# Side-chain chemistry of a nanobody interface with an archaeal RelE/StbE toxin

A binder at this site must cover exposed hydrophobic side chains while accommodating the acidic and basic residues around them, which are costly to strip of water unless they find a partner. The surface, formed by helices and adjoining strands, belongs to an archaeal type II toxin-antitoxin mRNA interferase toxin of the RelE/StbE family.

Target sequence: MKYKIKTTKPFEKDFKNSNKNIREIAINKIEKLRNNPHSFKRLHGSLKGKYSLRVGEYRIVYAIDDDKKEVILYCLSHRKKVYERV

The binder is a nanobody of 125 residues.

Starting sequence: DVQLVESGGGLVNPGGSLRLSCAASGRTSSIYTMGWFRQAPGKEREFVVAINRGGSTKDAVSLEGRFTISRDNAKNTVYLQINSLRPEDTAVYYCASSNLNTINLAQYGIFFDYWGQGTLVTVSS

Folding the sequences together gives this model.
């Protein structure tokens, strides 16, 4: 069964404000999260328990709730700003 | 889980109108946004219209306002009114539902969790 995608208000704002090329890449990458959300980079430190999905120079930070089969998208942030946003 | 069943498709003449229905069942309390997409033969699925629980709507600009969505929350049903039908509107029309109440993401199918089987609309020439 595929995972459900949940968003947060910060992610919605980031996605809406990103350019069209980034949005298109993000959509394709998010589809992979529905099928295999555990396959991407695990984060550490203050973001322990979250994951990072590469979208060009940006990153989607997300968490996985395996009990509910949900992936929660927290932000779409420039790679240098990830630890500042979440 | 949620099940979605579309109905109302069929053969119509150009310039005519058609009303599609999508009935939701199952865990309907988790449904916040419902939408319509369509897929013509040999083409990618494309967004048509969506409505969130608060009644806000979004439609595809390319469809020139010919497609109107409405929602009956008591019946867990959405309707798609299609006016001024053209041959290029021939497609399988899919209903979809999301646990997200935002209309800003509704044009992107990736944010919909459940999909119906589709209903065929054929516009004759």
């Amino acid at each position: 069964m595929k995972y459900k995608i949940k968003t947060t208000k910060p992610f919605e704002k980031d996605f809406k404000n990103s350019n069209k090329n980034i949005r298109e890449i993000a959509i394709n990458k998010i589809e992979k999260l529905r099928n295999n959300p555990h396959s991407f980079k695990r984060l550490h430190g203050s973001l322990k328990g979250k994951y990072s999905l590469r979208v060009g120079e940006y990153r989607i930070v997300y968490a996985i709730d395996d009990d509910k089969k949900e992936v929660i998208l927290y932000c779409l942030s420039h790679r240098k700003k990830v630890y500042e946003r979440v | 889980d949620v099940q979605l069943v579309e109905s109302g498709g069929g053969l119509v003449n150009p310039g005519g109108s058609l009303r599609l229905s999508c009935a939701a069942s199952g865990r309907t309390s988790s449904i916040y946004t419902m939408g319509w997409f369509r897929q013509a033969p040999g083409k990618e699925r494309e967004f048509v219209v969506a409505i969130n629980r608060g009644g806000s709507t979004k439609d595809a600009v390319s469809l020139e306002g010919r497609f109107t969505i409405s929602r009956d929350n008591a019946k867990n049903t959405v309707y798609l009114q299609i006016n001024s039908l053209r041959p290029e509107d021939t497609a399988v029309y899919y209903c979809a539902s999301s646990n997200l109440n935002t209309i800003n993401l509704a044009q992107y199918g990736i944010f919909f969790d459940y999909w119906g089987q589709g209903t065929l609309v054929t516009v004759s020439s």

All structures and outcomes here are model predictions, and experiments might show otherwise. Numbering runs sequentially along each chain and follows no antibody scheme. The starting design meets the target through its CDR3 loop, where all mutations lie unless stated otherwise. Each trial modifies the best design so far, the incumbent, and is compared with it.

## Trial 1: p.Ile110Leu

The binder's Ile110 rests on the target's helical residues Ile27, Ile30 and Glu31, and its backbone forms a hydrogen bond with target Arg34. Taken on its own, p.Ile110Leu appears binding-neutral in the prediction, and the starting design remains the incumbent.

Leucine keeps the packing and also reaches target Ile5, but the backbone bonds from binder positions 110 and 112 to Arg34 disappear. Binder Asp113 meanwhile gains a salt bridge with target Lys6. These gains and losses may roughly cancel.

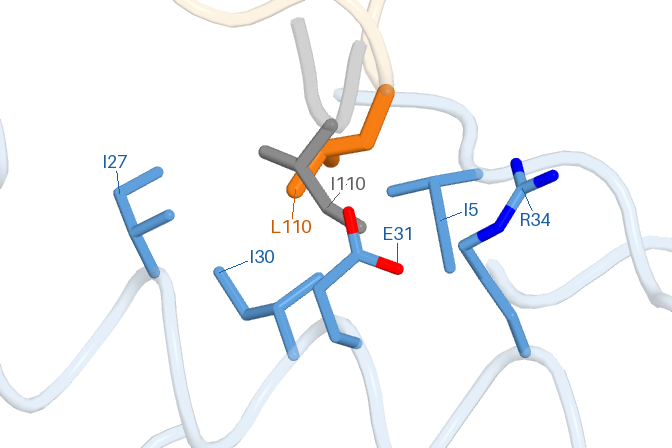
The p.Ile110Leu site beside target Ile5, Ile27, Ile30, Glu31 and Arg34, with the old side chain gray, the new one orange and target residues blue. Here and below, any dashes link polar atoms that lie close in one sampled model; some don't hold up in repeat predictions, and the text doesn't count them.

## Trial 2: p.Asn104Asp

The binder's Asn104 only grazes target Lys16. Probably, p.Asn104Asp leaves the binder holding the target more tightly, according to the model, and the variant becomes the incumbent.

Asp104 packs against Lys16 and forms a salt bridge with it. Since aspartate has nearly the shape of asparagine, the likely source of the gain is the negative charge placed beside the lysine.

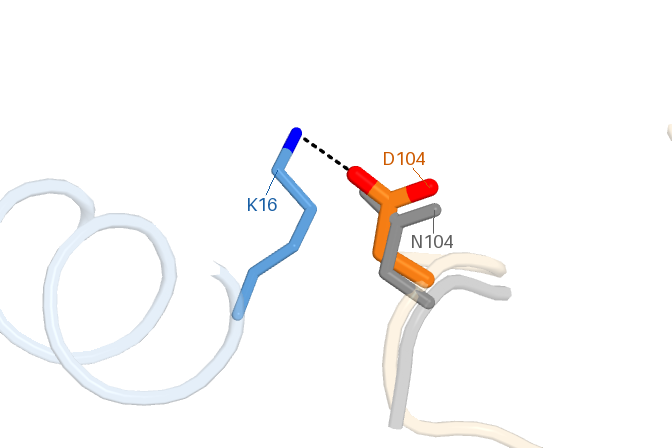
The p.Asn104Asp site with target Lys16.

## Trial 3: p.Ile110Val

Binder Ile110, lying against target Ile27, Ile30 and Glu31, is shortened by one carbon. The predicted affinity class for p.Ile110Val is improved, and the mutation is carried forward.

Valine retains the same packing partners and the backbone bond to target Arg34, so the contacts do not explain the gain. Possibly the smaller, still β-branched side chain fits against the helix with less crowding.

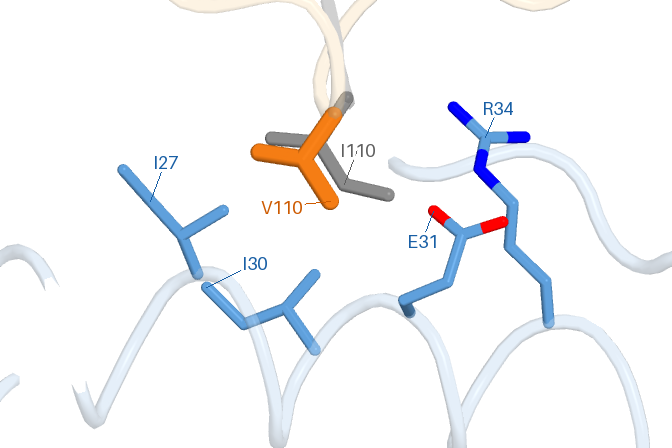
The p.Ile110Val site with target Ile27, Ile30, Glu31 and Arg34.

## Trial 4: p.Ile103Val

Binder Ile103 has no lasting contact with the target. The modelled complex bearing p.Ile103Val is likely no different in strength from that of the incumbent, which is retained.

Valine also stays clear of the target, although the neighbouring binder Thr102 loses its packing on target Glu12. A small trim away from the interface presumably has little to act on.

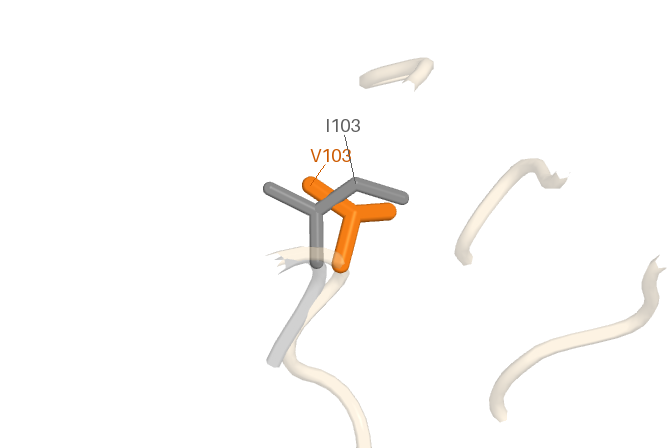
The p.Ile103Val site, with no target residue near enough to be drawn.

## Trial 5: p.Ile103Thr, p.Asp104Arg, p.Gln107Pro and p.Val110Ile

Binder Ile103 and Gln107 have no steady partners, while Asp104 pairs with target Lys16 and Val110 lies on the Ile27 and Ile30 patch. Under these mutations, predicted affinity moves sharply downward, and the incumbent stands.

Arg104 replaces the salt bridge with a positive charge close to Lys16, making repulsion a plausible cause. However, Ile110 also undoes an earlier gain, and Pro107, though not touching the target, could constrain the loop. Their shares cannot be separated.

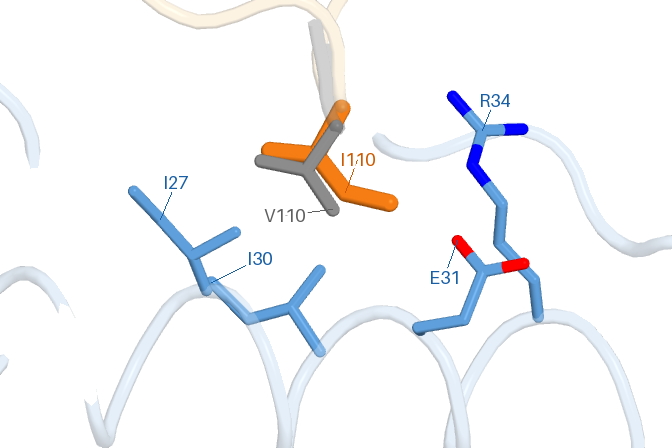
The p.Val110Ile site with target Ile27, Ile30, Glu31 and Arg34.

## Trial 6: p.Leu105Gly

Consider p.Leu105Gly, which removes a binder side chain packed against target Thr7 and Glu12. It is predicted to hurt binding severely and is discarded.

Gly105 merely brushes target Phe15, and binder Val110 loses touch with target Ile27. New backbone bonds from binder residues 101 and 102 to Glu12 evidently do not compensate. Leucine probably supplies nonpolar bulk that both covers the target and steadies the loop.

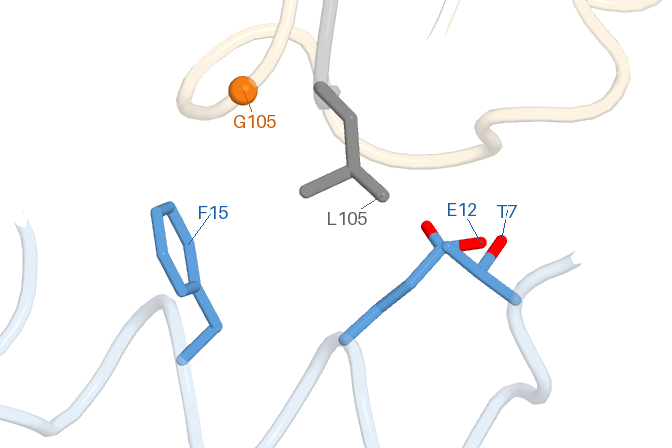
The p.Leu105Gly site with target Thr7, Glu12 and Phe15.

## Trial 7: p.Asn99Leu, p.Thr102Tyr, p.Val110Ala and p.Tyr114Trp

Binder Asn99 packs on target Lys6, Thr102 on Glu12, and Val110 on Ile27, Ile30 and Glu31, while Tyr114 skims Lys4. Taken together, the mutations appear to disfavor binding strongly in the model, and none is kept.

Tyr102 adds contact with target Thr7, but Leu99 leaves Lys6 and, like Trp114, only grazes Lys4. Ala110 keeps Ile27 and the backbone bond to target Arg34 while giving up Ile30 and Glu31. Alanine may be too small for this patch, although it is not tested alone.

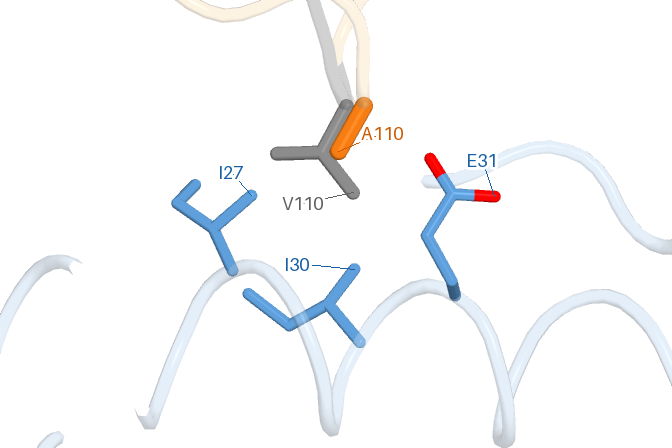
The p.Val110Ala site with target Ile27, Ile30 and Glu31.

## Trial 8: p.Asn101Gly

Binder Asn101 makes no persistent target contact. Probably, p.Asn101Gly leaves the modelled binder holding the target about as tightly as before, so the incumbent is unchanged.

The backbones of Gly101 and binder Thr102 now hydrogen-bond to target Glu12, perhaps because glycine lets the loop turn more freely. Packing on the target's strand residues Ile5, Lys6 and Thr7 diminishes, which may offset the benefit.

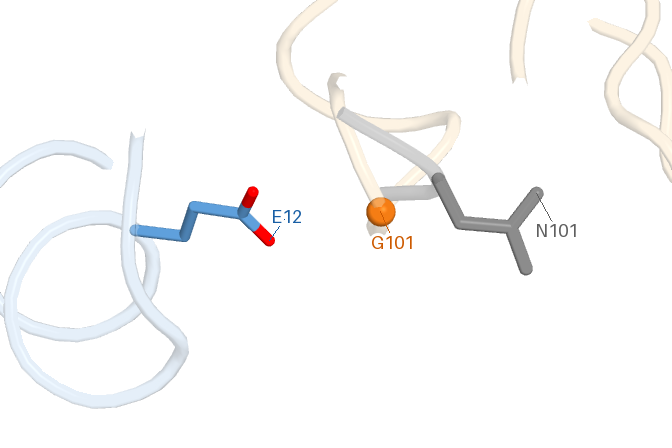
The p.Asn101Gly site with target Glu12, the old binder laid onto the new pose.

## Trial 9: p.Asp104Tyr, p.Val110Ile, p.Phe112Thr and p.Tyr114Thr

Binder Asp104 pairs with target Lys16, Val110 covers Ile27 and Ile30, the Phe112 backbone bonds to Arg34, and Tyr114 lightly touches Lys4. The predicted affinity class for this combination is heavily compromised, and the incumbent stays.

Tyr104 packs on target Phe15 and Lys16 but cannot form a salt bridge. Neither threonine holds a contact, and both backbone bonds to Arg34 vanish. The loss of polar anchors at separate points could explain the decline, without implicating any single mutation.

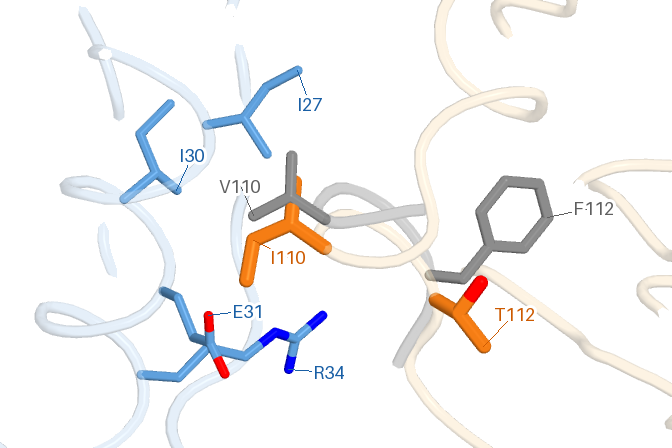
The p.Val110Ile and p.Phe112Thr sites with target Ile27, Ile30, Glu31 and Arg34.

## Trial 10: p.Thr102Ser

Binder Thr102 packs against target Glu12. The modelled complex bearing p.Thr102Ser is likely about as tight as that of the incumbent, and the mutation is not adopted.

Without the methyl group, serine makes only glancing contact with Glu12, and binder Phe111 loses its packing on target Thr7. Both contacts seem to contribute little here.

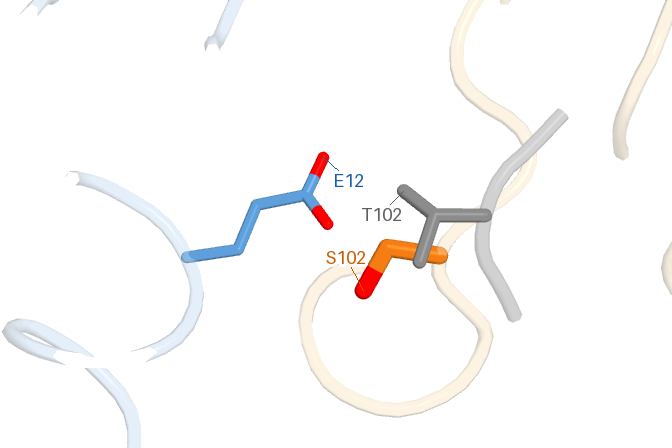
The p.Thr102Ser site with target Glu12.

## Trial 11: p.Phe112Leu

Binder Phe112 engages the target through a backbone hydrogen bond to Arg34. Under p.Phe112Leu, computed affinity moves downward, and phenylalanine is retained.

Leu112 preserves that bond, so the target contacts leave the decline unexplained. The aromatic ring may support the loop from within the nanobody.

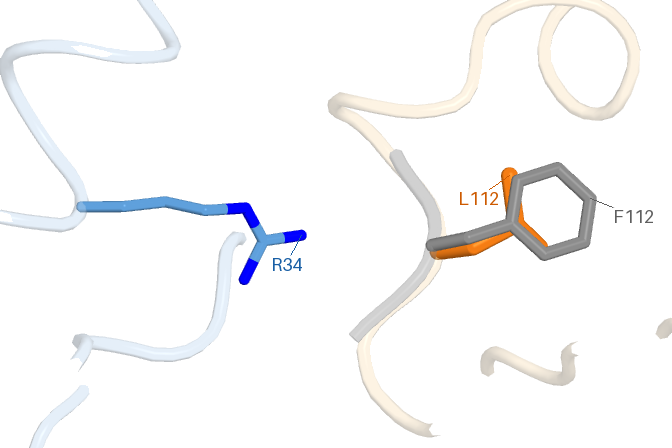
The p.Phe112Leu site with target Arg34.

## Trial 12: p.Asn99Lys, p.Tyr108Asp, p.Phe111Tyr and p.Phe112Gly

Binder Asn99 touches target Lys6, and Phe112 bonds to Arg34. Binder Tyr108 covers target Phe15, Arg23 and Ile27 and hydrogen-bonds to Arg23, while Phe111 sits among Ile5, Thr7, Phe11, Phe15 and Ile30. Changing all four is predicted to hurt binding greatly, and the incumbent is kept.

The model cannot place this variant reliably, so its contacts are unknown. Bringing a carboxylate and a hydroxyl onto hydrophobic surface could be costly, as could setting lysine beside Lys6 or removing the ring at 112.

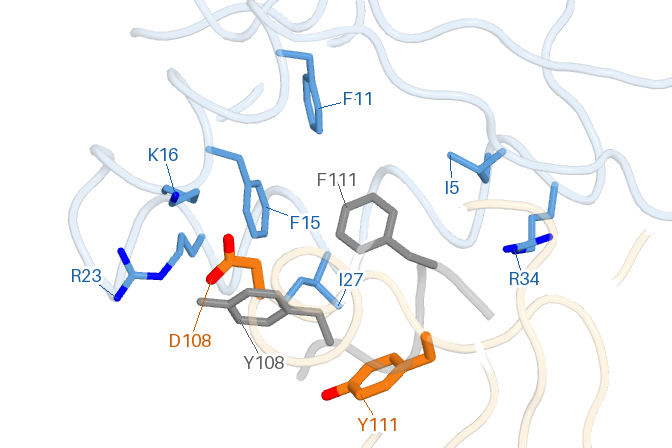
The p.Phe111Tyr and p.Tyr108Asp sites, laid onto the earlier design's pose, with target residues including Phe11, Phe15, Arg23 and Ile27.

## Trial 13: p.Asn99His, p.Leu100Tyr, p.Phe112Tyr and p.Tyr114Phe

Binder Asn99 and Leu100 both lean on target Lys6, Phe112 bonds to Arg34, and Tyr114 grazes Lys4. Taken as a set, these mutations appear to disfavor predicted binding markedly, and they are dropped.

His99 packs on Lys4, and Tyr100 hydrogen-bonds to the backbone of target Thr7. Yet Arg34 loses its bond to position 112 and its salt bridge with binder Asp113, while binder Phe111 slips off target Phe15 and Ile30. The added bulk may shift the loop, trading central contacts for peripheral ones.

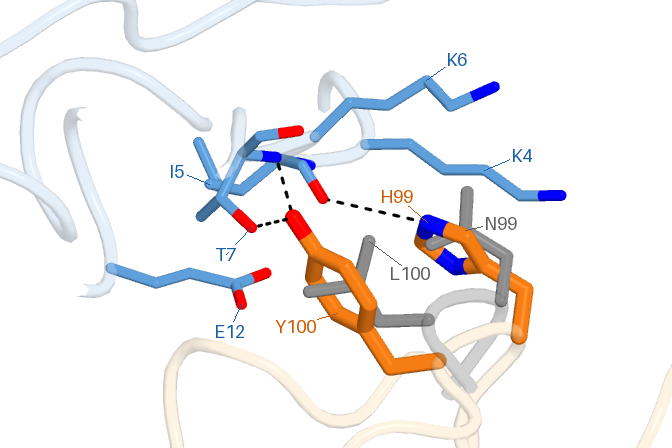
The p.Leu100Tyr and p.Asn99His sites with target Lys4, Ile5, Lys6, Thr7 and Glu12.

## Trial 14: p.Asp104Ser, p.Val110Gly, p.Asp113Pro and p.Tyr114Phe

Binder Asp104 and Asp113 form salt bridges with target Lys16 and Arg34 respectively, Val110 covers Ile27 and Ile30, and Tyr114 brushes Lys4. Probably, these mutations leave the modelled binder holding the target far less tightly, and the incumbent remains.

The nanobody adopts another pose. Ser104 hydrogen-bonds to target Glu12, Gly110 scarcely reaches Glu24 and Ile27, and Pro113 and Phe114 have no steady partners. Removing both charge pairs along with the valine plausibly leaves too little to fix the original orientation.

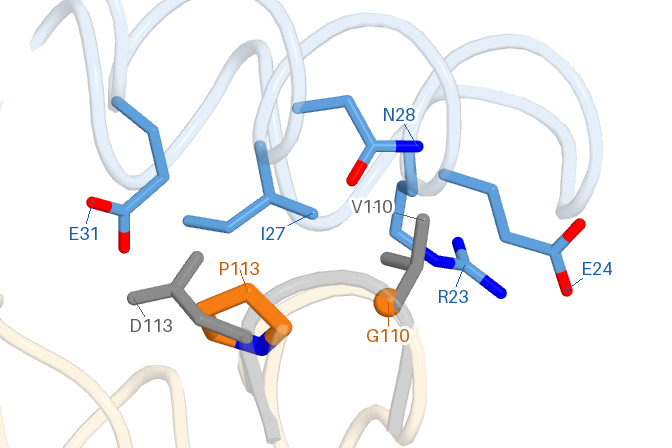
The p.Val110Gly and p.Asp113Pro sites with target Arg23, Glu24, Ile27, Asn28 and Glu31, the old binder laid onto the new pose.

## Trial 15: p.Ser29Phe, p.Ser56Arg, p.Asn101Gly and p.Thr102Ser

Binder Ser29 in CDR1, Ser56 in CDR2 and Asn101 have no steady target contacts, whereas Thr102 packs on target Glu12. The predicted affinity class for this combination is improved, and it becomes the incumbent.

Gly101 and Ser102 both form backbone bonds to Glu12. Binder Leu100 moves from target Lys6 to Thr7 and Glu12, and binder Asp113 gains a bond to the backbone of target Ile5. The mutations at 101 and 102 are each neutral alone, so they may cooperate. Phe29 and Arg56 hold no target contact but could act indirectly, and the credit cannot be assigned.

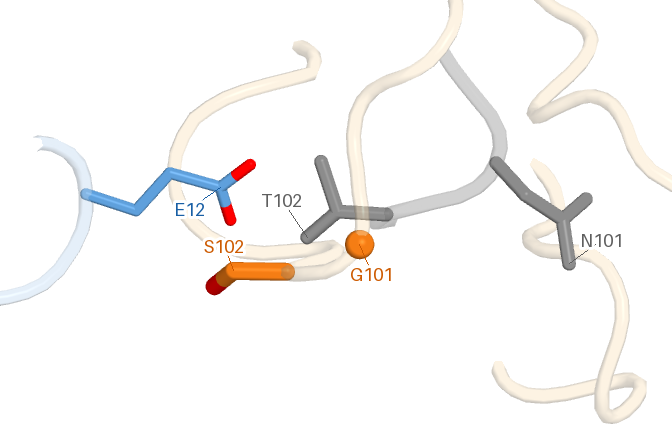
The p.Thr102Ser and p.Asn101Gly sites with target Glu12.

## Trial 16: p.Val110Arg

Binder Val110 packs on target Ile27, Ile30 and Glu31. The modelled complex bearing p.Val110Arg is likely looser than that of the incumbent, so valine stays.

Arg110 forms a salt bridge with Glu31 and keeps both isoleucine contacts and the backbone bond to target Arg34. The new charge pair may fail to repay the cost of ordering and partly desolvating a long side chain on a hydrophobic patch.

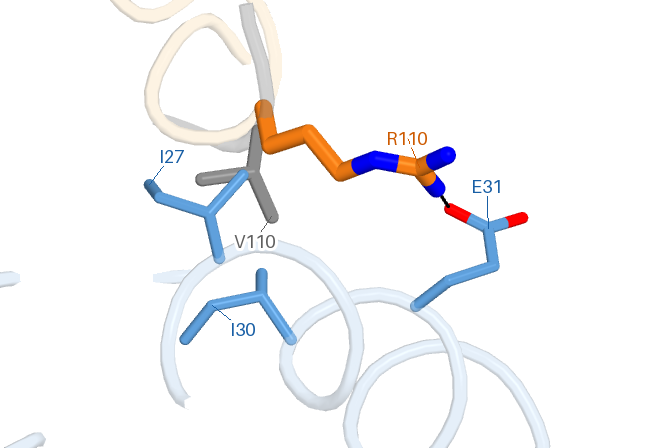
The p.Val110Arg site with target Ile27, Ile30 and Glu31.

## The resulting design

The best design overall comes from trial 15 and carries p.Ser29Phe, p.Ser56Arg, p.Asn101Gly, p.Thr102Ser, p.Asn104Asp and p.Ile110Val. It is predicted to bind far better than the starting design, and its interface is modelled with confidence.

Final sequence: DVQLVESGGGLVNPGGSLRLSCAASGRTFSIYTMGWFRQAPGKEREFVVAINRGGRTKDAVSLEGRFTISRDNAKNTVYLQINSLRPEDTAVYYCASSNLGSIDLAQYGVFFDYWGQGTLVTVSS

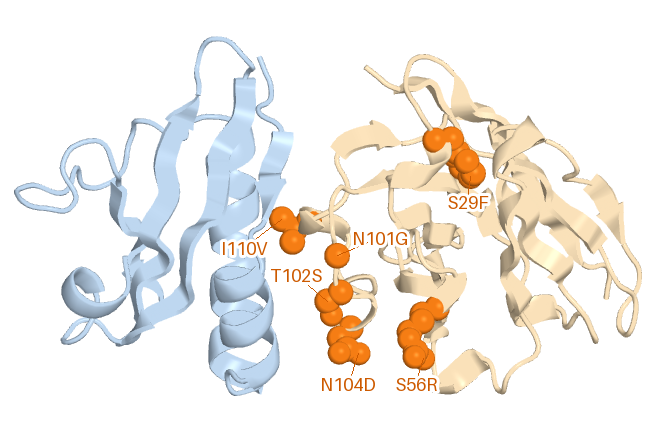
The whole final complex, with the target pale blue, the binder pale orange and side chains that differ from the start as orange spheres.

## What the target asks of a binder

The predictions favor a hydrophobic CDR3 centre with acidic residues on either side. Binder Leu105 supplies needed bulk against target Glu12 and Phe15, while Tyr108 and Phe111 cover the surface around Phe11, Phe15, Ile27 and Ile30, although neither ring is tested alone. At position 110, compact valine is preferred to isoleucine, leucine or arginine. At 112, phenylalanine is preferred to leucine, even though the contact is through the backbone.

Around this centre, the clearest preference is for aspartate at binder position 104, opposite target Lys16. Binder Asp113 pairs with target Lys6 and Arg34, and the backbone at 110 and 112 also holds Arg34. Small residues at 101 and 102 are compatible with backbone bonding to Glu12, though a gain appears only in combination with other mutations.

The predictions argue against removing the side chain at 105 or putting a long, charged one at 110. Less directly, they discourage positive charge near Lys16, polar replacements for the central rings and loss of the bonds to Arg34. A new contact is no guarantee of a gain, and it must be weighed against what the rest of the loop gives up.